Client: What surface does this minibinder cover on its target, a DUF1877 family protein from Cyanophyceae?

Consultant: In the models, a patch of helices, strands and loops that mixes aromatic and charged side chains. All structures and binding effects here are computed, not measured.

Client: The target sequence is: MSTAIVLSQVSSKVLEKLKENPYAYDVFFEAITISDPNDWQEFKSVFHQQDFDEFKADVPRLLAEGKNRWLYLGENWQTIQFYLTATCGEEDLIFPNSYSKDGNDLLRVNAVTSVNYLKYERSIRYFTADEVKDVGEELSRVAQEDDRERLRKICQKAKVKFWEREYENWLEYTELFNELIDYYKDAADQGNAMLISIG

The starting binder is: DTVTQKLPGGKTIEIPKKEYDKIEEFVDGKVAEITENSSIEELKKIAKELKKLYYEKGNNPVRKYLFKLLSVINKLER

Predicted structure:
């Protein structure tokens, strides 16, 4: 599997700019490599002046927020998405099923992708700040479940017969899953939105 | 044969498949130079090289490895 996922927290103000302008996303994404005026001038040289003028006032915020800590899921998104939703294919990542709740002890929440995407780039998904709070709450509920029993139920839903092998595989990802929960909790506490970049 | 590539800012270009494959090989080679002992400066230098290639030739295969590399740099600077 070659598709990778990165999560980033953004303020609602920056999210609004990212929705409107693809160059704002490029500044945000590349921010960690823009350390001094020469780096900035080199990066800036790829834009037409008129395009740059439309977002230049936002550059300081884009750079600052683009340098915040990201959460790199890499290719491990598949195992986490399966644990959350009973799906794991790239088609399910790009065209996720609608979120739904079925009964009290099995919730489906997809923290790895979103139905929301930037109009100019479908591979860049997001949750608003309010949605992040909802996702964080659902992740907290999932985290309270017994991992073994939840995996069994997820495998039953996905019609996977050898769920104990899937549980053994899952054990390798519990630390990353806890990092994901903590990352969403931190975003919710800060009132941040979530940017989900699929590469 | 050509491969359609998306440039930063939403523009598209088409590049020959042979060139696309050479870019992928080059990127793989650069990523293979990275070790757990690589310095932040070495990682940033590689990222700048990949960034220039990304802006000239588009987002695949360069963008995938650029995501990974930038994420590593982001983690290490914490």
């Amino acid at each position: 599997m070659s598709t990778a996922i990165v999560l980033s927290q953004v303020s609602s103000k920056v999210l609004e700019k990212l929705k409107e302008n693809p160059y704002a996303y490029d500044v945000f994404f590349e921010a960690i490599t823009i350390s001094d005026p020469n780096d900035w001038q080199e990066f800036k040289s790829v834009f037409h002046q008129q395009d740059f003028d439309e977002f230049k006032a936002d550059v300081p915020r884009l750079l600052a927020e683009g340098k915040n800590r990201w959460l790199y899921l890499g290719e491990n998104w598949q195992t986490i998405q399966f644990y959350l939703t009973a799906t794991c294919g790239e088609e399910d990542l790009i065209f996720p099923n609608s979120y739904s709740k079925d009964g009290n002890d099995l919730l489906r929440v997809n923290a790895v992708t979103s139905v929301n995407y930037l109009k100019y780039e479908r591979s860049i998904r997001y949750f608003t700040a309010d949605e992040v709070k909802d996702v964080g709450e659902e992740l907290s509920r999932v985290a309270q479940e017994d991992d073994r029993e939840r995996l069994r139920k997820i495998c039953q839903k996905a019609k996977v017969k050898f769920w104990e092998r899937e549980y053994e595989n899952w054990l390798e990802y519990t630390e990353l899953f806890n990092e994901l929960i903590d990352y969403y909790k931190d975003a919710a506490d800060q009132g941040n939105a979530m940017l989900i970049s699929i590469g | 044969d050509t491969v359609t590539q998306k440039l930063p800012g939403g523009k598209t270009i088409e590049i020959p498949k042979k060139e696309y494959d050479k870019i992928e090989e080059f990127v793989d080679g650069k990523v293979a130079e990275i070790t757990e002992n690589s310095s932040i400066e070495e990682l940033k230098k590689i990222a700048k090289e990949l960034k220039k290639l990304y802006y000239e030739k588009g987002n695949n295969p360069v963008r995938k490895y650029l995501f990974k590399l930038l994420s590593v740099i982001n983690k290490l600077e914490r």

What does Tyr55Arg do?

Consultant: It is predicted to improve binding and becomes the baseline. The starting design has no reliable placement on the target. With arginine in its second helix, the binder settles and forms a salt bridge to target Glu30, a charge pairing that tyrosine cannot offer.

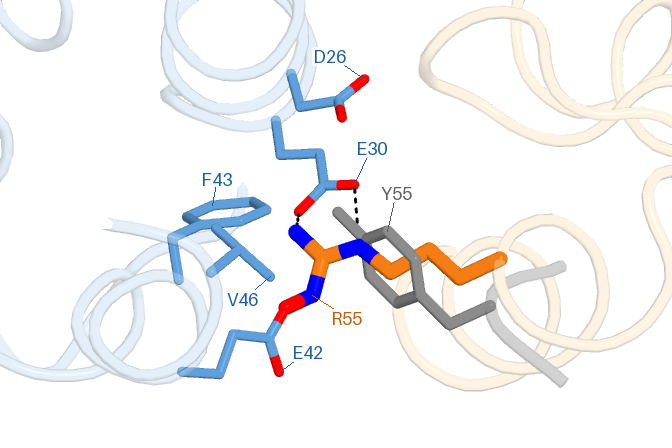
Tyr55Arg near target Asp26, Glu30 and Val46, with the old side chain gray, the new one orange and target residues blue. Each close-up shows one of several predicted models, with close polar atoms joined by dashes; the text follows the consensus of the predictions, so the two can differ.

Client: What about Arg55Tyr/Asn74Pro?

Consultant: This candidate is a poorer predicted binder, with no dependable pose. It gives up the Glu30 salt bridge and replaces Asn74, which hydrogen-bonds to the backbone of target Asn68 and Trp70. Proline could disturb the binder's third helix, but restoring tyrosine may be explanation enough.

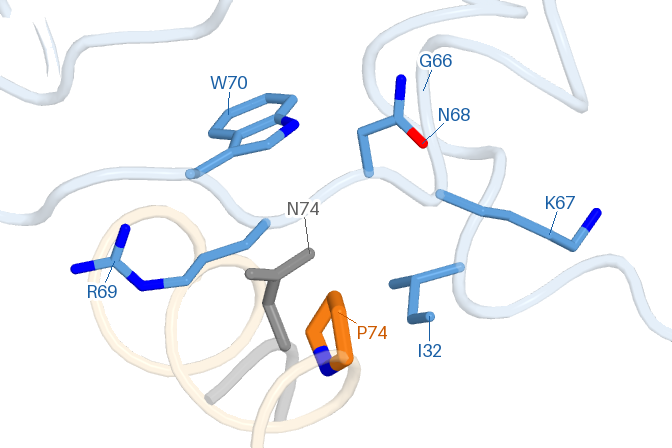
Asn74Pro beside target Asn68, Arg69 and Trp70.

Client: And Lys51Phe/Phe67Trp?

Consultant: Predicted binding is about unchanged, so the baseline stays. Phe51 trades lysine's hydrogen bonds to target Glu30 and Thr33 for added packing on Phe29. Trp67 keeps phenylalanine's contacts with target Val6, Phe29 and Ser197 through Gly199. It also reaches target Trp70, which binder Asn74 stops packing against, so gains and losses may cancel.

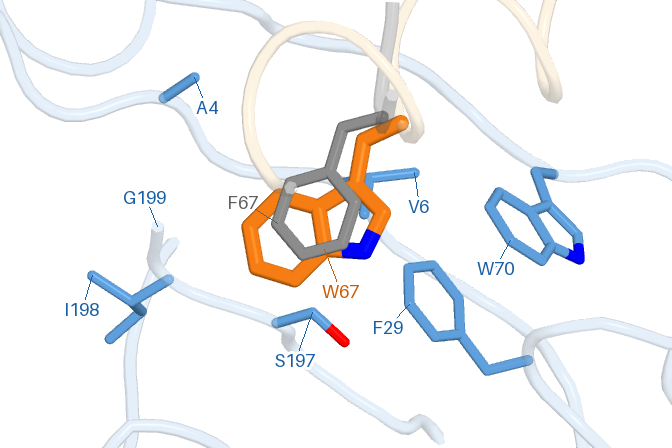
Phe67Trp among target Val6, Phe29, Trp70 and Ile198.

Client: How does Lys6Phe/Lys68Gln fare?

Consultant: It is predicted to bind more weakly, and its placement becomes uncertain. In the baseline, Lys6 on the binder's first strand forms a salt bridge with target Glu121, while Lys68 rests against target Tyr72. Both positive charges go, and either loss could matter.

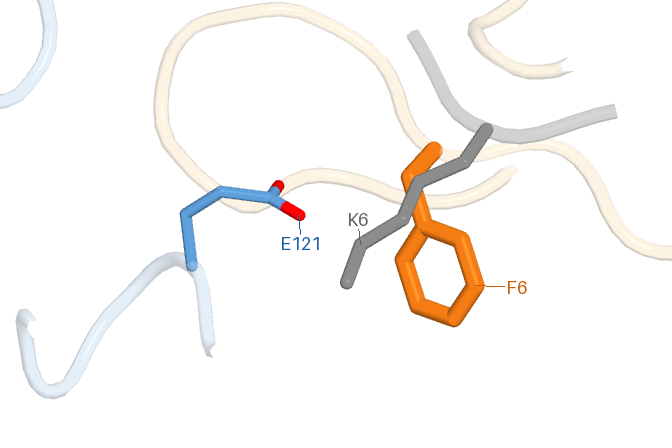
Lys6Phe next to target Glu121.

Client: What happens with Lys51Leu/Ser71Ala?

Consultant: The predicted effect is positive, and both changes enter the baseline. Leu51 gives up lysine's hydrogen bonds but packs on target Phe29 as well as Glu30 and Thr33. Ala71, in the third helix, lies against target Tyr72 as serine does. Nonpolar side chains plausibly suit these aromatic neighbors, though the credit cannot be divided.

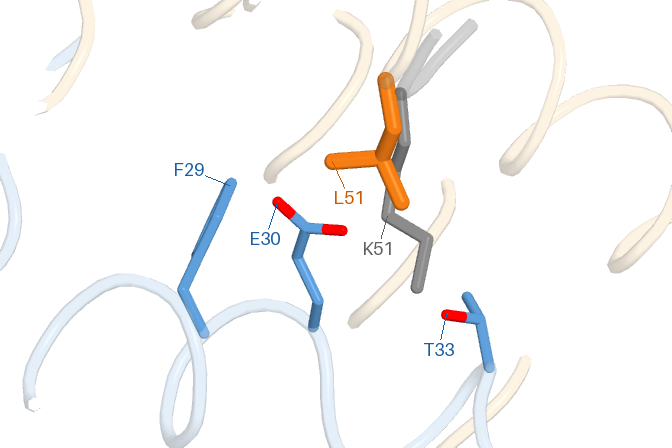
Lys51Leu beside target Phe29, Glu30 and Thr33.

Client: And Leu70Ala/Asn74Ser?

Consultant: That is a far poorer predicted binder, with no settled pose. In the baseline, Leu70 in the third helix touches target Phe29, Ile32 and Trp70, and Asn74 binds the backbone of the neighboring target loop. Shortening both may remove too much support.

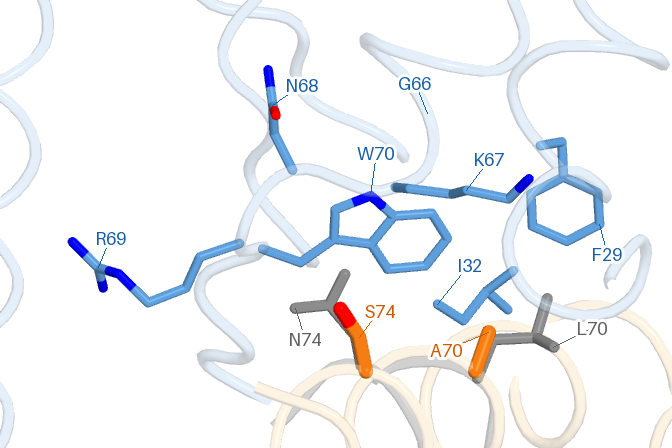
Leu70Ala/Asn74Ser laid onto the earlier design's pose, near target Phe29, Ile32, Arg69 and Trp70.

Client: What does Ala71Val/Glu77Asn do?

Consultant: It is predicted to impair binding severely, and the model cannot place it reliably. Ala71 sits against target Tyr72, whereas Glu77 only grazes target Ile32. Branched valine may crowd the tyrosine or suit the helix less well, but the two changes are not separated.

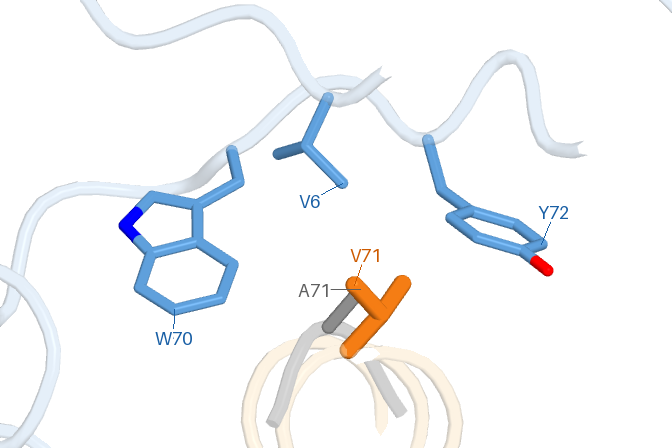
Ala71Val near target Val6, Trp70 and Tyr72.

Client: What about Leu70Ala alone?

Consultant: It is predicted to bind much more weakly, again without a clear pose. So this change is damaging even without Asn74Ser. This baseline apparently depends on leucine's hydrophobic contact with target Phe29, Ile32 and Trp70.

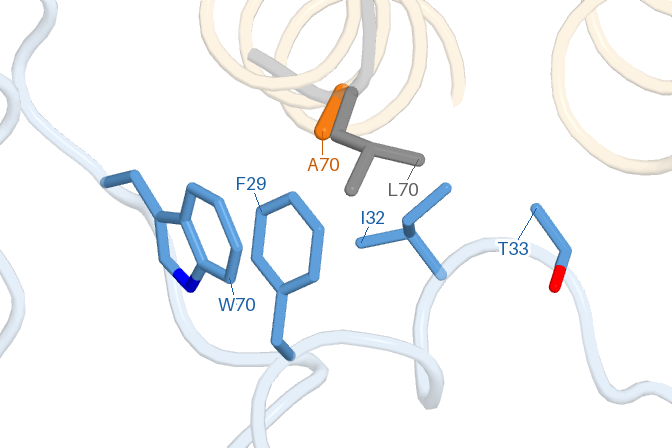
Leu70Ala facing target Phe29, Ile32 and Trp70.

Client: How about Lys44Gln/Ile73Trp?

Consultant: The predicted effect is strongly negative, and no trustworthy pose remains. Lys44, in the second helix, hydrogen-bonds to target Ser35 in the baseline, and Ile73, in the third, packs against target Ile32. Glutamine might fall short of the serine, or tryptophan might be too bulky.

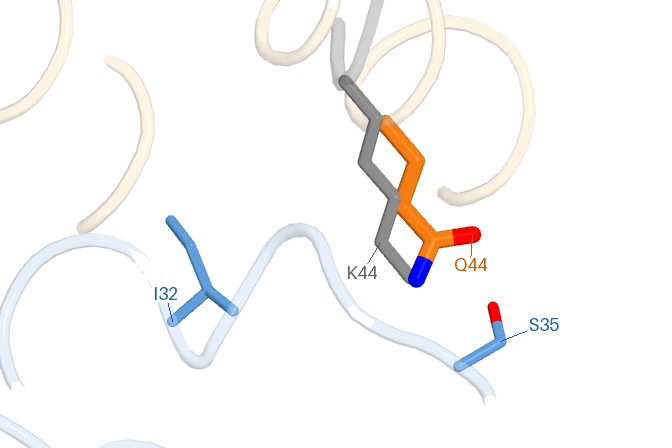
Lys44Gln near target Ile32 and Ser35.

Client: And Ala47Asp/Lys64Tyr?

Consultant: This is predicted to diminish binding sharply, leaving the placement unresolved. Baseline Lys64, in the third helix, pairs with target Glu75, hydrogen-bonds to the Ser2 backbone and packs on Ala4. Tyrosine forfeits the charge pairing. Ala47 merely brushes target Thr33, but aspartate there could be unwelcome near an already acidic helix.

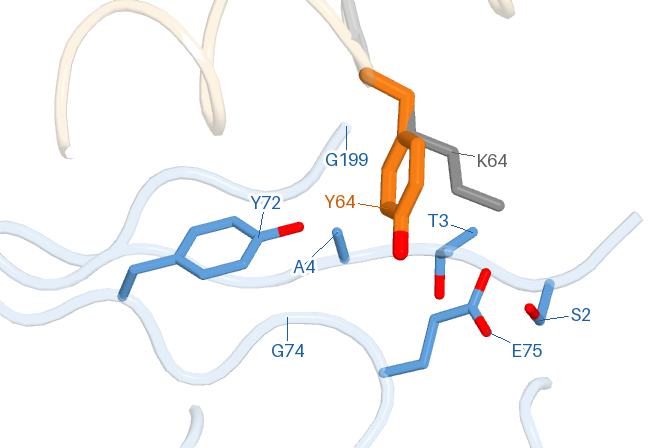
Lys64Tyr laid onto the earlier design's pose, near target Ser2, Ala4 and Glu75.

Client: What comes of Leu51Phe/Asn74Ser?

Consultant: It is a better predicted binder, and the baseline takes both changes. Phe51 meets the same target residues as leucine, Phe29, Glu30 and Thr33, perhaps covering them more fully. Ser74 keeps the hydrogen bond to the backbone of target Trp70 and the packing on Arg69, but drops the Asn68 bond and the packing on Trp70. Binder Ala71 now touches that tryptophan, while binder Lys75 comes near the like-charged Arg69. Neither change can be credited alone.

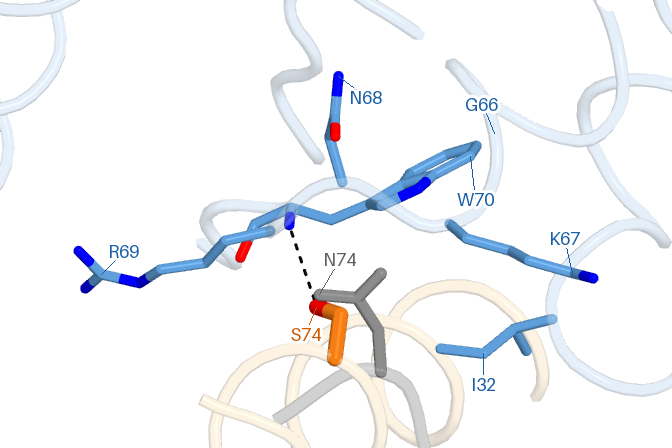
Asn74Ser beside target Asn68, Arg69 and Trp70.

Client: And Gly9Phe/Ala71Ile?

Consultant: It is predicted to bind far more weakly, with no convincing pose. Gly9, in a binder loop, skims target Pro22, Tyr23 and Asp26, and may have no room for a ring. Isoleucine replaces an alanine tucked against target Trp70 and Tyr72. Together with the valine result, this hints that position 71 should stay small, although both candidates carry another change.

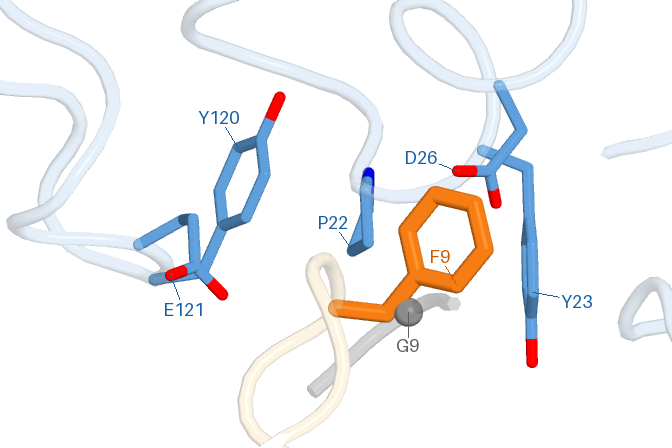
Gly9Phe laid onto the earlier design's pose, near target Pro22, Tyr23 and Asp26.

Client: What does Pro8Tyr/Arg63Tyr do?

Consultant: It is predicted to impair binding, so the baseline stands. In the binder's loop, proline only brushes target Asp26, whereas Tyr8 packs on Asp26, Phe43 and Val46. In the third helix, Tyr63 touches target Phe29 and Gly199 but loses arginine's salt bridge to Glu121 and its hydrogen bonds to Ser123 and the Ile198 backbone. The added packing probably cannot repay those polar contacts.

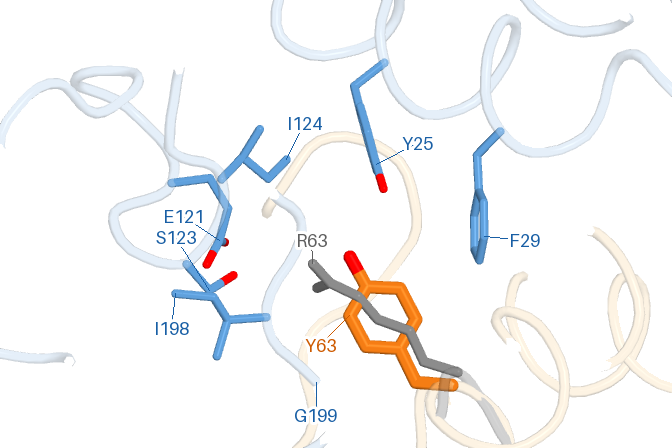
Arg63Tyr among target Phe29, Glu121, Ser123 and Ile198.

Client: How does Asn60Arg/Leu70Ala fare?

Consultant: It is predicted to boost binding and becomes the baseline. Ala70 keeps contact with target Ile32 and Trp70 but lets go of Phe29. Binder position 60, in a loop, has no lasting target contact as either residue, so the contacts do not explain the gain. Leu70Ala is very costly in the earlier baseline, even alongside Ser74. Perhaps the larger Phe51 now compensates near target Phe29, or Arg60 helps indirectly.

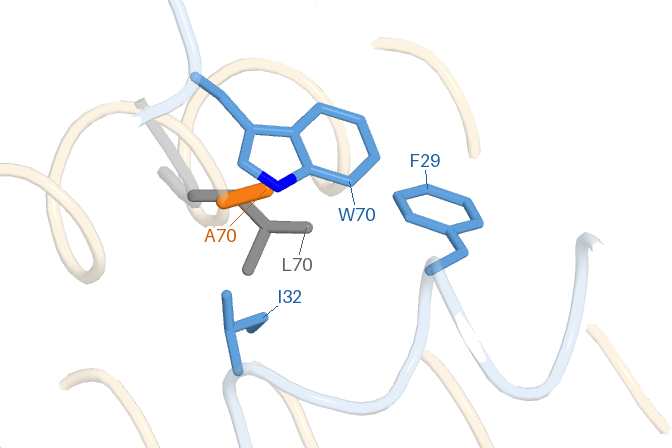
Leu70Ala beside target Phe29, Ile32 and Trp70.

Client: And Arg78Gln?

Consultant: The predicted effect is neutral, and the baseline keeps arginine. At the binder's C-terminus, glutamine still packs on target Arg69 while removing a close pairing of positive charges. That repulsion seems to cost little, perhaps because a chain end can move.

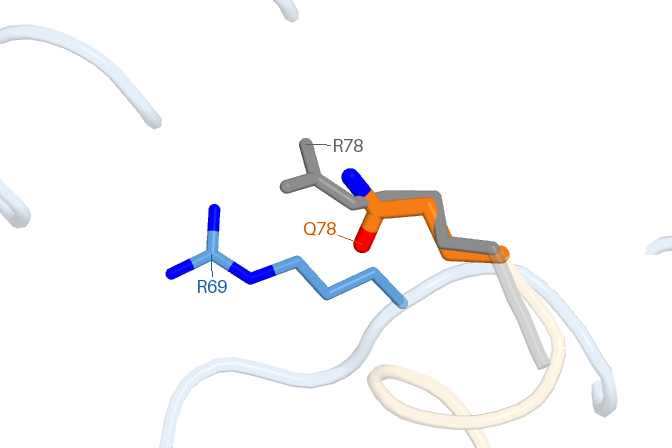
Arg78Gln next to target Arg69.

Client: What about Glu24Val/Lys68Glu?

Consultant: It is a poorer predicted binder and is not carried forward. Position 24, in the binder's first helix, stays out of steady contact either way, and Glu68 packs on target Tyr72 as lysine does. The contacts leave the loss unexplained, though reversing a charge near a rather acidic surface may contribute.

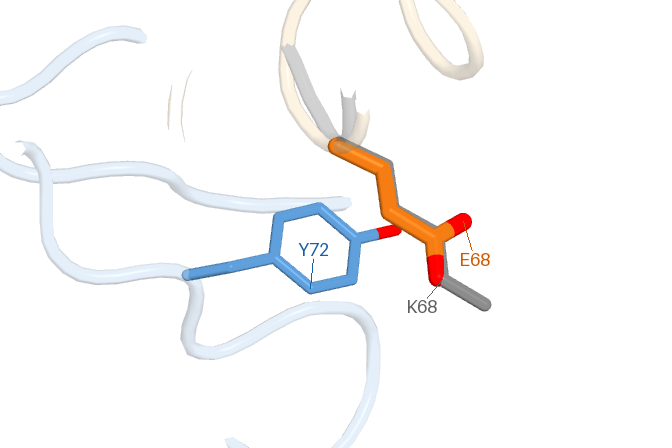
Lys68Glu against target Tyr72.

Client: Which design comes out best overall?

Consultant: The one combining Lys51Phe, Tyr55Arg, Asn60Arg, Leu70Ala, Ser71Ala and Asn74Ser. It is a far better predicted binder than the start, and its interface is modelled with confidence.

Its sequence is: DTVTQKLPGGKTIEIPKKEYDKIEEFVDGKVAEITENSSIEELKKIAKELFKLYREKGNRPVRKYLFKLAAVISKLER

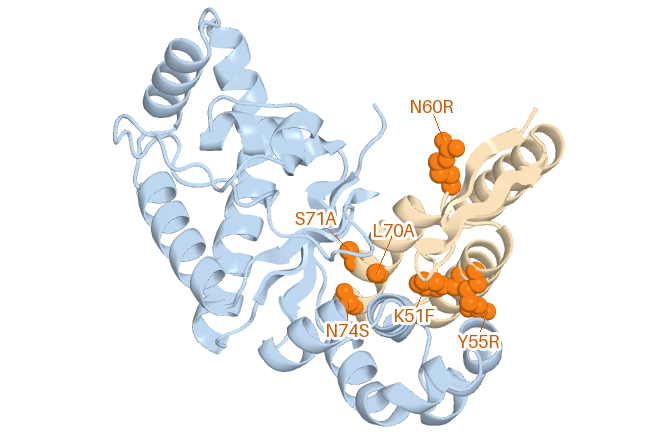
The final complex, with the target pale blue, the binder pale orange and side chains that differ from the start as orange spheres.

Client: So what does this target want from a binder?

Consultant: The predictions favor a hydrophobic center with positive charges around it. Binder Phe51, Tyr54, Leu66 and Phe67 gather on target Phe29, with Phe67 extending to Val6, Tyr72 and Ser197 through Gly199. Binder Phe51, Ala70 and Ile73 cover target Ile32.

Around that center, they favor binder Arg55 facing target Glu30, the clearest gain from a single change. They also favor keeping binder Lys6 and Arg63 at target Glu121, and binder Lys44 at target Ser35. Beside target Trp70, the preferred combination is small: alanine at binder positions 70 and 71, and serine at 74 to hydrogen-bond to the target's backbone.

The models argue against swapping binder Lys6, Arg63 or Lys64 for aromatics, adding acidic residues at 47 or 68, and adding bulk at 9, 71 or 73, though all that evidence comes from paired changes. Binder position 70 depends on its surroundings: alanine is favored only in the design that also carries Phe51, Arg60 and Ser74.